# Mutating a minibinder against tetratricopeptide repeat protein 33

The target was tetratricopeptide repeat protein 33, isoform X2, from Pentapetalae. The site lay mainly on two of its helices and the short turn between them, and the starting binder was a helical miniprotein of 63 residues.

Target sequence: MKMTWKKNAGDSKNKTRKRPISFNPNLPFEDLNSSSDTNTTAAKMKEGESRGNDDVSKKGTTSSDEEDEKRRNLAQDFEAQGNRLAEEAKYREALGKWESAITLMPERAILHEQKAQVLLELGEAWNALKAATRATELEPRWAEAWVTLGRAQLNYGEPDCAIESFDKALALKVFNLSLL

Starting binder: SKLSEREKRLYSEIIKAKPEISKPIEDVMAIEDAEERKEEFRKIMRENGGVEPEVMERFLSSS

The two are predicted to dock like this:
């Protein structure tokens, strides 16, 4: 769907360290490269909207609504940054931006699905499986998420489960086409 | 515990996409015990970095 980049986009940046950093397979984002912009950018963006102009008149349009909108906008900006980095085959950096977006909006299924796709390109099938599972939980009628889950299950080594996920995706595609 | 026709087709698509692992995949297909078969398949996937997305695309398009 979207986020389909070429397999041989190459290492956008040979991580200045030569080995992958995934000593903990449950933590796909350990930012170990020299472009650890994720923390810097996320922190700055997250703090940005406390300009302190709380004109909290007693009218009471609550600042929580404004904070929610600011959070969504920041998350969308991180998502867009991740998408551009993935198009440039800077996969580790893209994952970092998507994790920042997920911290702000953990229910946004496309972030988890995009993350799973990049993790598959990096050969991290277990982490991709976890991310794709989350995407299907958040949006169970989204056929592409089931395709990505099936890809992760296959590459992890569960062909039976992969076939079930692919069949779910097919059923959803047929149903969606019948609605057109 | 026998391979279903859908599993056989999936393995066939894997071989087409990644011919360098066709022998190990054929060996996996000959394993009768389903749990042993999955364990050996998992080792192949781990050692070879999985398969390309075109495998799933072809598998889906033939159904």
């Amino acid at each position: 769907m979207k986020m389909t980049w070429k397999k041989n986009a190459g290492d956008s940046k040979n991580k200045t360290r030569k080995r992958p950093i995934s000593f903990n397979p449950n933590l796909p984002f350990e930012d170990l490269n020299s472009s650890s912009d994720t923390n810097t950018t996320a922190a700055k963006m997250k703090e940005g909207e406390s300009r302190g102009n709380d004109d909290v008149s007693k009218k009471g349009t609550t600042s929580s609504d404004e904070e929610d909108e600011k959070r969504r906008n920041l998350a969308q900006d991180f998502e867009a940054q991740g998408n551009r980095l993935a198009e440039e085959a800077k996969y580790r950096e893209a994952l970092g931006k998507w994790e920042s977006a997920i911290t702000l909006m953990p229910e946004r299924a496309i972030l988890h699905e995009q993350k799973a796709q990049v993790l598959l390109e990096l050969g991290e099938a277990w982490n991709a499986l976890k991310a794709a599972t989350r995407a299907t939980e958040l949006e169970p009628r989204w056929a592409e998420a089931w395709v990505t889950l099936g890809r992760a299950q296959l590459n992890y080594g569960e062909p039976d489960c992969a076939i079930e996920s692919f069949d779910k995706a097919l059923a959803l595609k047929v149903f969606n086409l019948s609605l057109l | 515990s026998k391979l279903s026709e859908r599993e056989k087709r999936l393995y066939s698509e894997i071989i087409k996409a990644k011919p360098e692992i066709s022998k190990p995949i054929e060996d996996v297909m000959a394993i009768e015990d389903a749990e042993e078969r999955k364990e050996e398949f998992r080792k192949i996937m781990r050692e070879n970095g999985g398969v390309e997305p075109e495998v799933m695309e072809r598998f889906l398009s033939s159904s």

Nothing was measured in a lab: the structures and the effects of all mutations were computed.

In the starting model, binder residues Leu10, Phe41, Val51, Met56, Phe59 and Leu60 covered a nonpolar strip formed by target Leu154, Pro159, Ile163, Phe166 and Leu170. Binder Arg6 and Lys38 made salt bridges with target Asp167 and Asp160, respectively. Each trial was built on and compared with the best design so far, called the template here.

## Trial 1: Glu7 to Gln and Glu52 to Phe

Predicted affinity decreased when Glu7 was changed to Gln and Glu52 to Phe. In the binder's first helix, Glu7 had rested against target Ile163, close to the like charge of Asp160. Gln kept the packing and hydrogen-bonded to Asp160, while loop position 52 had no lasting target contact in either form. These contacts did not explain the loss, and neither mutation was tested alone. Both were dropped.

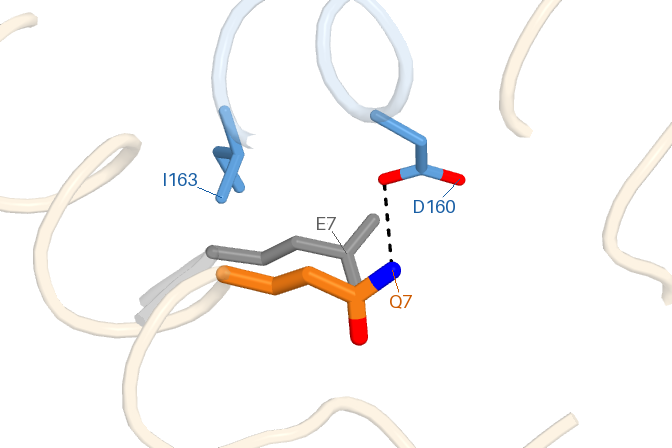
Glu7 to Gln beside target Asp160 and Ile163, with the old side chain in gray, the new one in orange and target residues in blue. Here and below, any dashes link polar atoms that lie close in one sampled model; the text counts only contacts that most of the models share.

## Trial 2: Leu10 to Val and Glu52 to Trp

Combining Leu10 to Val with Glu52 to Trp gave a large predicted loss. Leu10, in the first helix, had touched target Leu154, Pro159 and Ile163, but the variant could not be placed reliably on the target. Valine is shorter and less suited to a helix, so it may have underfilled that patch, although the bulky Trp52 could also have contributed.

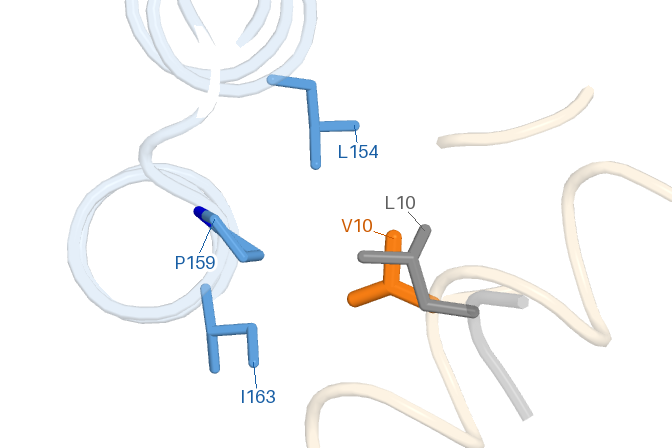
Leu10 to Val with target Leu154, Pro159 and Ile163.

## Trial 3: Met45 to Tyr and Glu52 to Val

Met45 to Tyr plus Glu52 to Val made a far poorer predicted binder. Met45, in the third helix, had lain against target Asn155, and the variant had no trustworthy binding arrangement. A rigid ring may not have fitted where flexible methionine did. However, this trial and the previous two all put a hydrophobic residue at position 52, so a shared cost there was also possible.

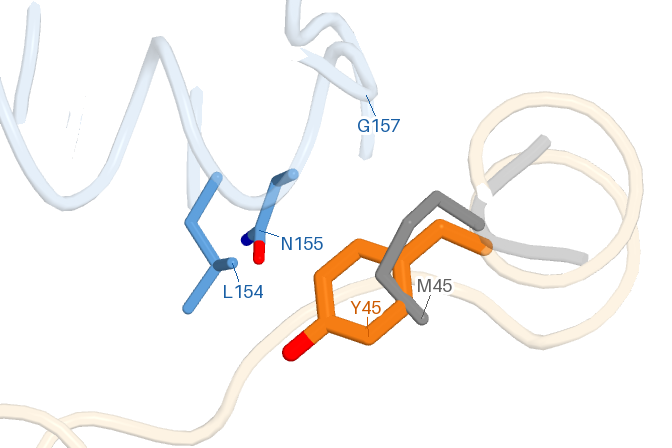
Met45 to Tyr, laid onto the template's pose, with target Leu154, Asn155 and Gly157.

## Trial 4: Phe59 to Met

Phe59 to Met was expected to reduce affinity. From the binder's fourth helix, the ring had packed against target Ile163 and Phe166, whereas methionine only grazed Phe166. Binder Lys38 gained a salt bridge to target Glu158, but that apparently did not make up for losing a broad, flat packing surface.

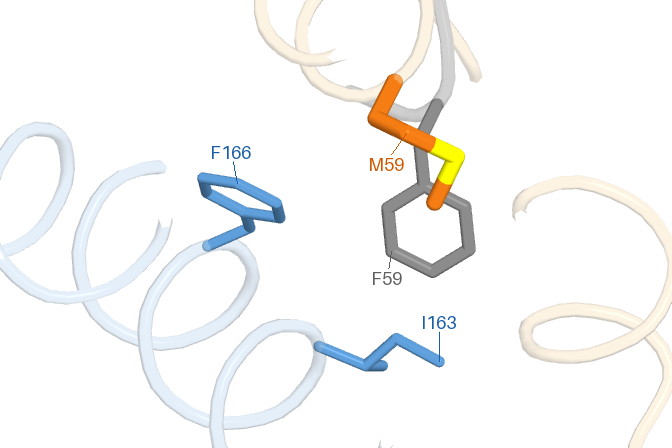
Phe59 to Met next to target Ile163 and Phe166.

## Trial 5: Arg42 to Ile

Changing Arg42 to Ile was predicted to destabilize the complex greatly. This third-helix position touched target Gly157 before and after, but the binder shifted on the target. Arginine's reach and positive charge may have suited the acidic surroundings of the turn better than a short, branched hydrocarbon. The starting design remained the template.

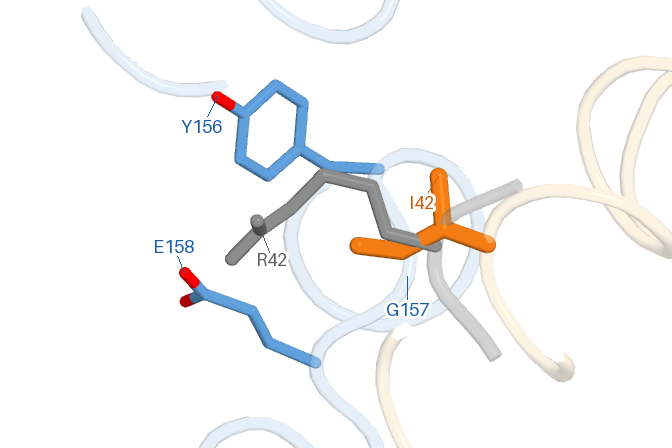
Arg42 to Ile near target Tyr156, Gly157 and Glu158.

## Trial 6: Glu13 to Thr and Glu57 to Ile

Predicted affinity increased when Glu13 was changed to Thr and Glu57 to Ile. Position 13, in the first helix, had no persistent target contact either way. Glu57, in the fourth helix, had none either, but Ile57 reached target Pro25. That added nonpolar contact was a plausible cause, though the two mutations were not separated. Both were carried into the new template.

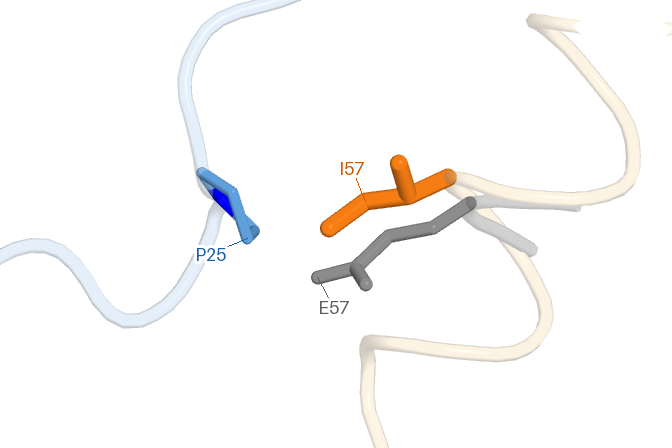
Glu57 to Ile with target Pro25.

## Trial 7: Met56 to Ala

Met56 to Ala produced a better predicted binder. In the template, this fourth-helix methionine had contacted target Asn24, Val147, Arg151 and Phe166, and alanine retained only Arg151 and Phe166. Meanwhile binder Leu60 picked up target Val147, binder Lys38 went from packing against target Glu158 to forming a salt bridge with it, and binder Arg42 lost contact with target Tyr156.

A small, helix-favoring side chain may have let the helix settle more comfortably, with Leu60 taking over some of the packing. Ala56 joined the template.

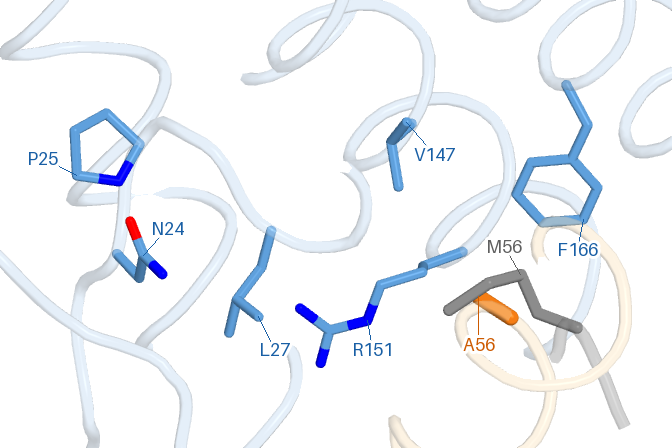
Met56 to Ala among target residues including Asn24, Val147, Arg151 and Phe166.

## Trial 8: Lys38 to Glu

Lys38 to Glu left predicted affinity about the same. The third-helix lysine had formed salt bridges with target Glu158 and Asp160, while glutamate leaned on Pro159. Binder Arg42 also lost its bridge to target Glu158. The contacts did not explain why a charge reversal cost so little, although exposed salt bridges often contribute little because water competes for the charges. The template kept Lys38.

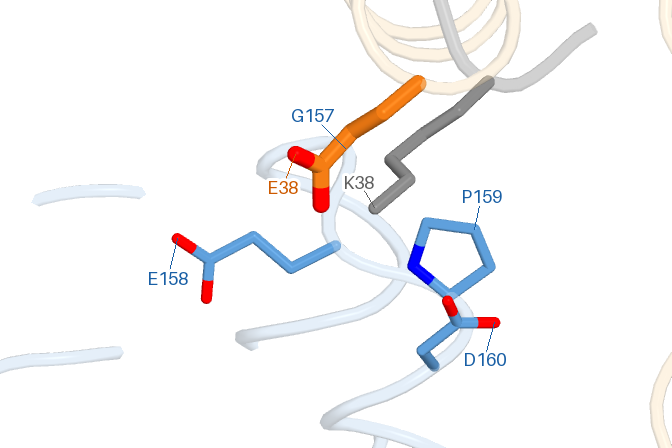
Lys38 to Glu beside target Gly157, Glu158, Pro159 and Asp160.

## Trial 9: Lys38 to Ile

Neither a predicted gain nor a loss came from Lys38 to Ile. Isoleucine likewise traded the bridges to target Glu158 and Asp160 for contact with Pro159. With positive, negative and nonpolar residues all faring alike, charge at this position seemed dispensable. The mutation was not kept.

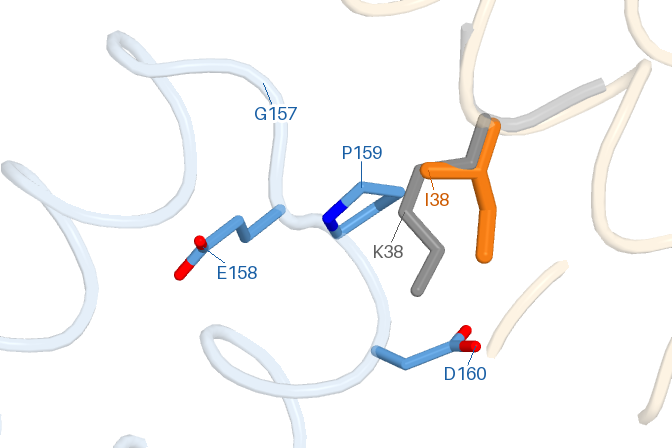
Lys38 to Ile beside target Gly157, Glu158, Pro159 and Asp160.

## Trial 10: Glu54 to Asp

Glu54 to Asp was expected to make essentially no difference to affinity. Neither residue engaged the target consistently from this spot in the fourth helix, so shortening the side chain while keeping its charge probably disturbed little. The template was unchanged.

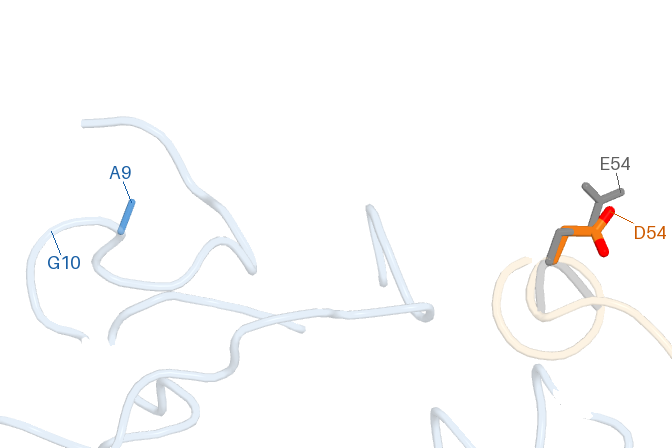
Glu54 to Asp with target Ala9 and Gly10.

## Trial 11: Phe59 to Tyr

Phe59 to Tyr gave a comparable predicted binder. Tyrosine sat against target Phe166 just as phenylalanine had. Set beside the earlier methionine result, this suggested that the aromatic ring mattered and that an added hydroxyl was merely tolerated. Phe59 stayed.

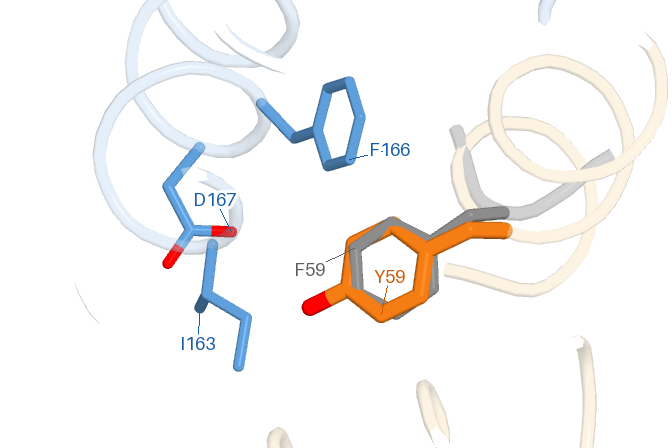
Phe59 to Tyr near target Ile163, Phe166 and Asp167.

## Trial 12: Leu10 to His

With Leu10 to His, predicted affinity decreased sharply. Leucine had nestled among target Leu154, Pro159 and Ile163, whereas the variant's placement was too uncertain to assign contacts. Burying a polar ring on that greasy patch was probably unfavorable. This single mutation showed that position 10 was sensitive in its own right, which the paired valine trial could only suggest.

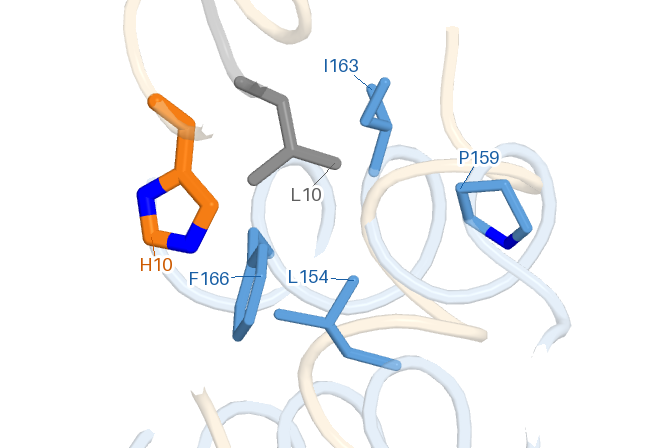
Leu10 to His, laid onto the template's pose, with target Leu154, Pro159, Ile163 and Phe166.

## Trial 13: Phe59 to Ser

A large predicted loss followed Phe59 to Ser. The contact with target Phe166 vanished and the binder moved. Binder Ala56 also came away from target Arg151, and binder Leu60 from target Val147 and Leu170. The ring therefore appeared to help seat the whole fourth helix, a job that tyrosine could do, methionine did less well and small, polar serine could not.

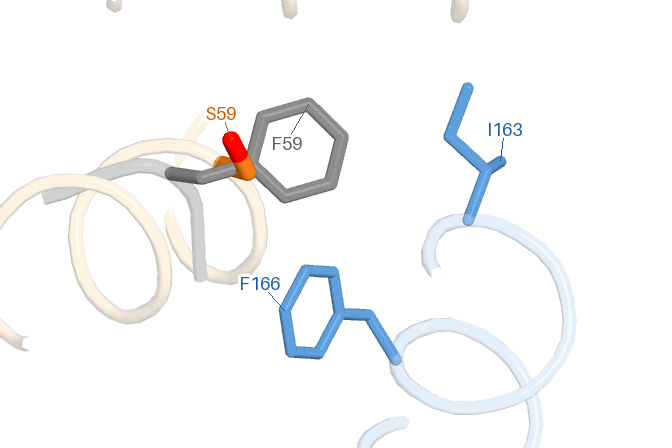
Phe59 to Ser next to target Ile163 and Phe166.

## Trial 14: Ser4 to Arg

Ser4 to Arg was predicted neither to stabilize nor to destabilize the complex. In the loop before the binder's first helix, neither side chain found a regular partner on the target, so the extra charge presumably had nothing to act on. It was not adopted.

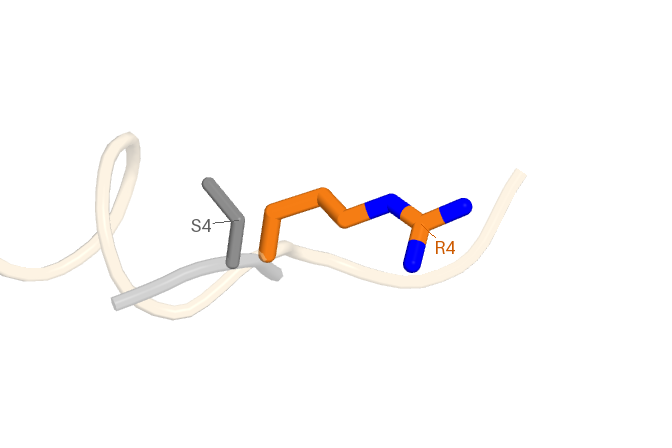
Ser4 to Arg, with no target residue close enough to be drawn.

## Trial 15: Ala30 to Lys and Phe59 to Tyr

Predicted affinity held about level when Ala30 to Lys was paired with Phe59 to Tyr. Position 30, in the binder's second helix, stayed out of the interface, and Tyr59 again preserved the contact with target Phe166. Since tyrosine alone had been neutral, Lys30 probably was too. Neither was carried forward.

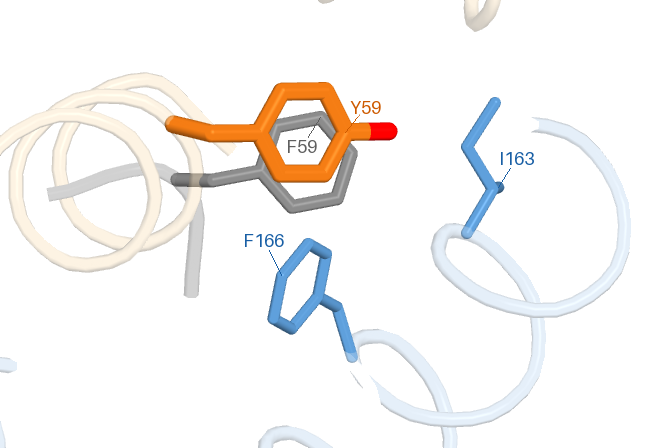
Phe59 to Tyr with target Ile163 and Phe166.

## The resulting design: Glu13 to Thr, Met56 to Ala and Glu57 to Ile

The best design overall came from trial 7. It was a far better predicted binder than the start, with a confidently modelled interface. In its final model, binder Pro53 and Ile57 touched target Trp5, so the earlier pairing of Ile57 with target Pro25 was best treated as tentative.

Final binder: SKLSEREKRLYSTIIKAKPEISKPIEDVMAIEDAEERKEEFRKIMRENGGVEPEVAIRFLSSS

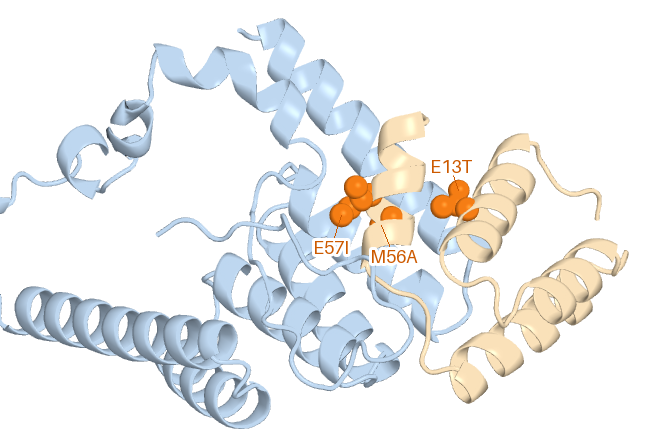
The whole final complex, with the target in pale blue, the binder in pale orange and the side chains that differ from the start as orange spheres.

## What this target wants from a binder

The predictions favored well-fitted hydrophobic packing: leucine at binder position 10 against target Leu154, Pro159 and Ile163, and an aromatic ring, Phe or Tyr, at 59 against target Phe166. They also preferred arginine over isoleucine at 42, small alanine over methionine at 56, and nonpolar Ile57 together with Thr13. Binder Arg6, Phe41, Val51, Pro53 and Leu60 contributed contacts as well but were never varied. Position 38 tolerated very different side chains despite its salt bridges, and the changes at 4, 30 and 54 offered nothing.

The predictions argued against a polar ring at binder position 10, a nonaromatic residue at 59 and a branched hydrophobe at 42. Gln7, Val10, Tyr45 and hydrophobic residues at 52 also deserved caution, though each was seen only as half of a pair.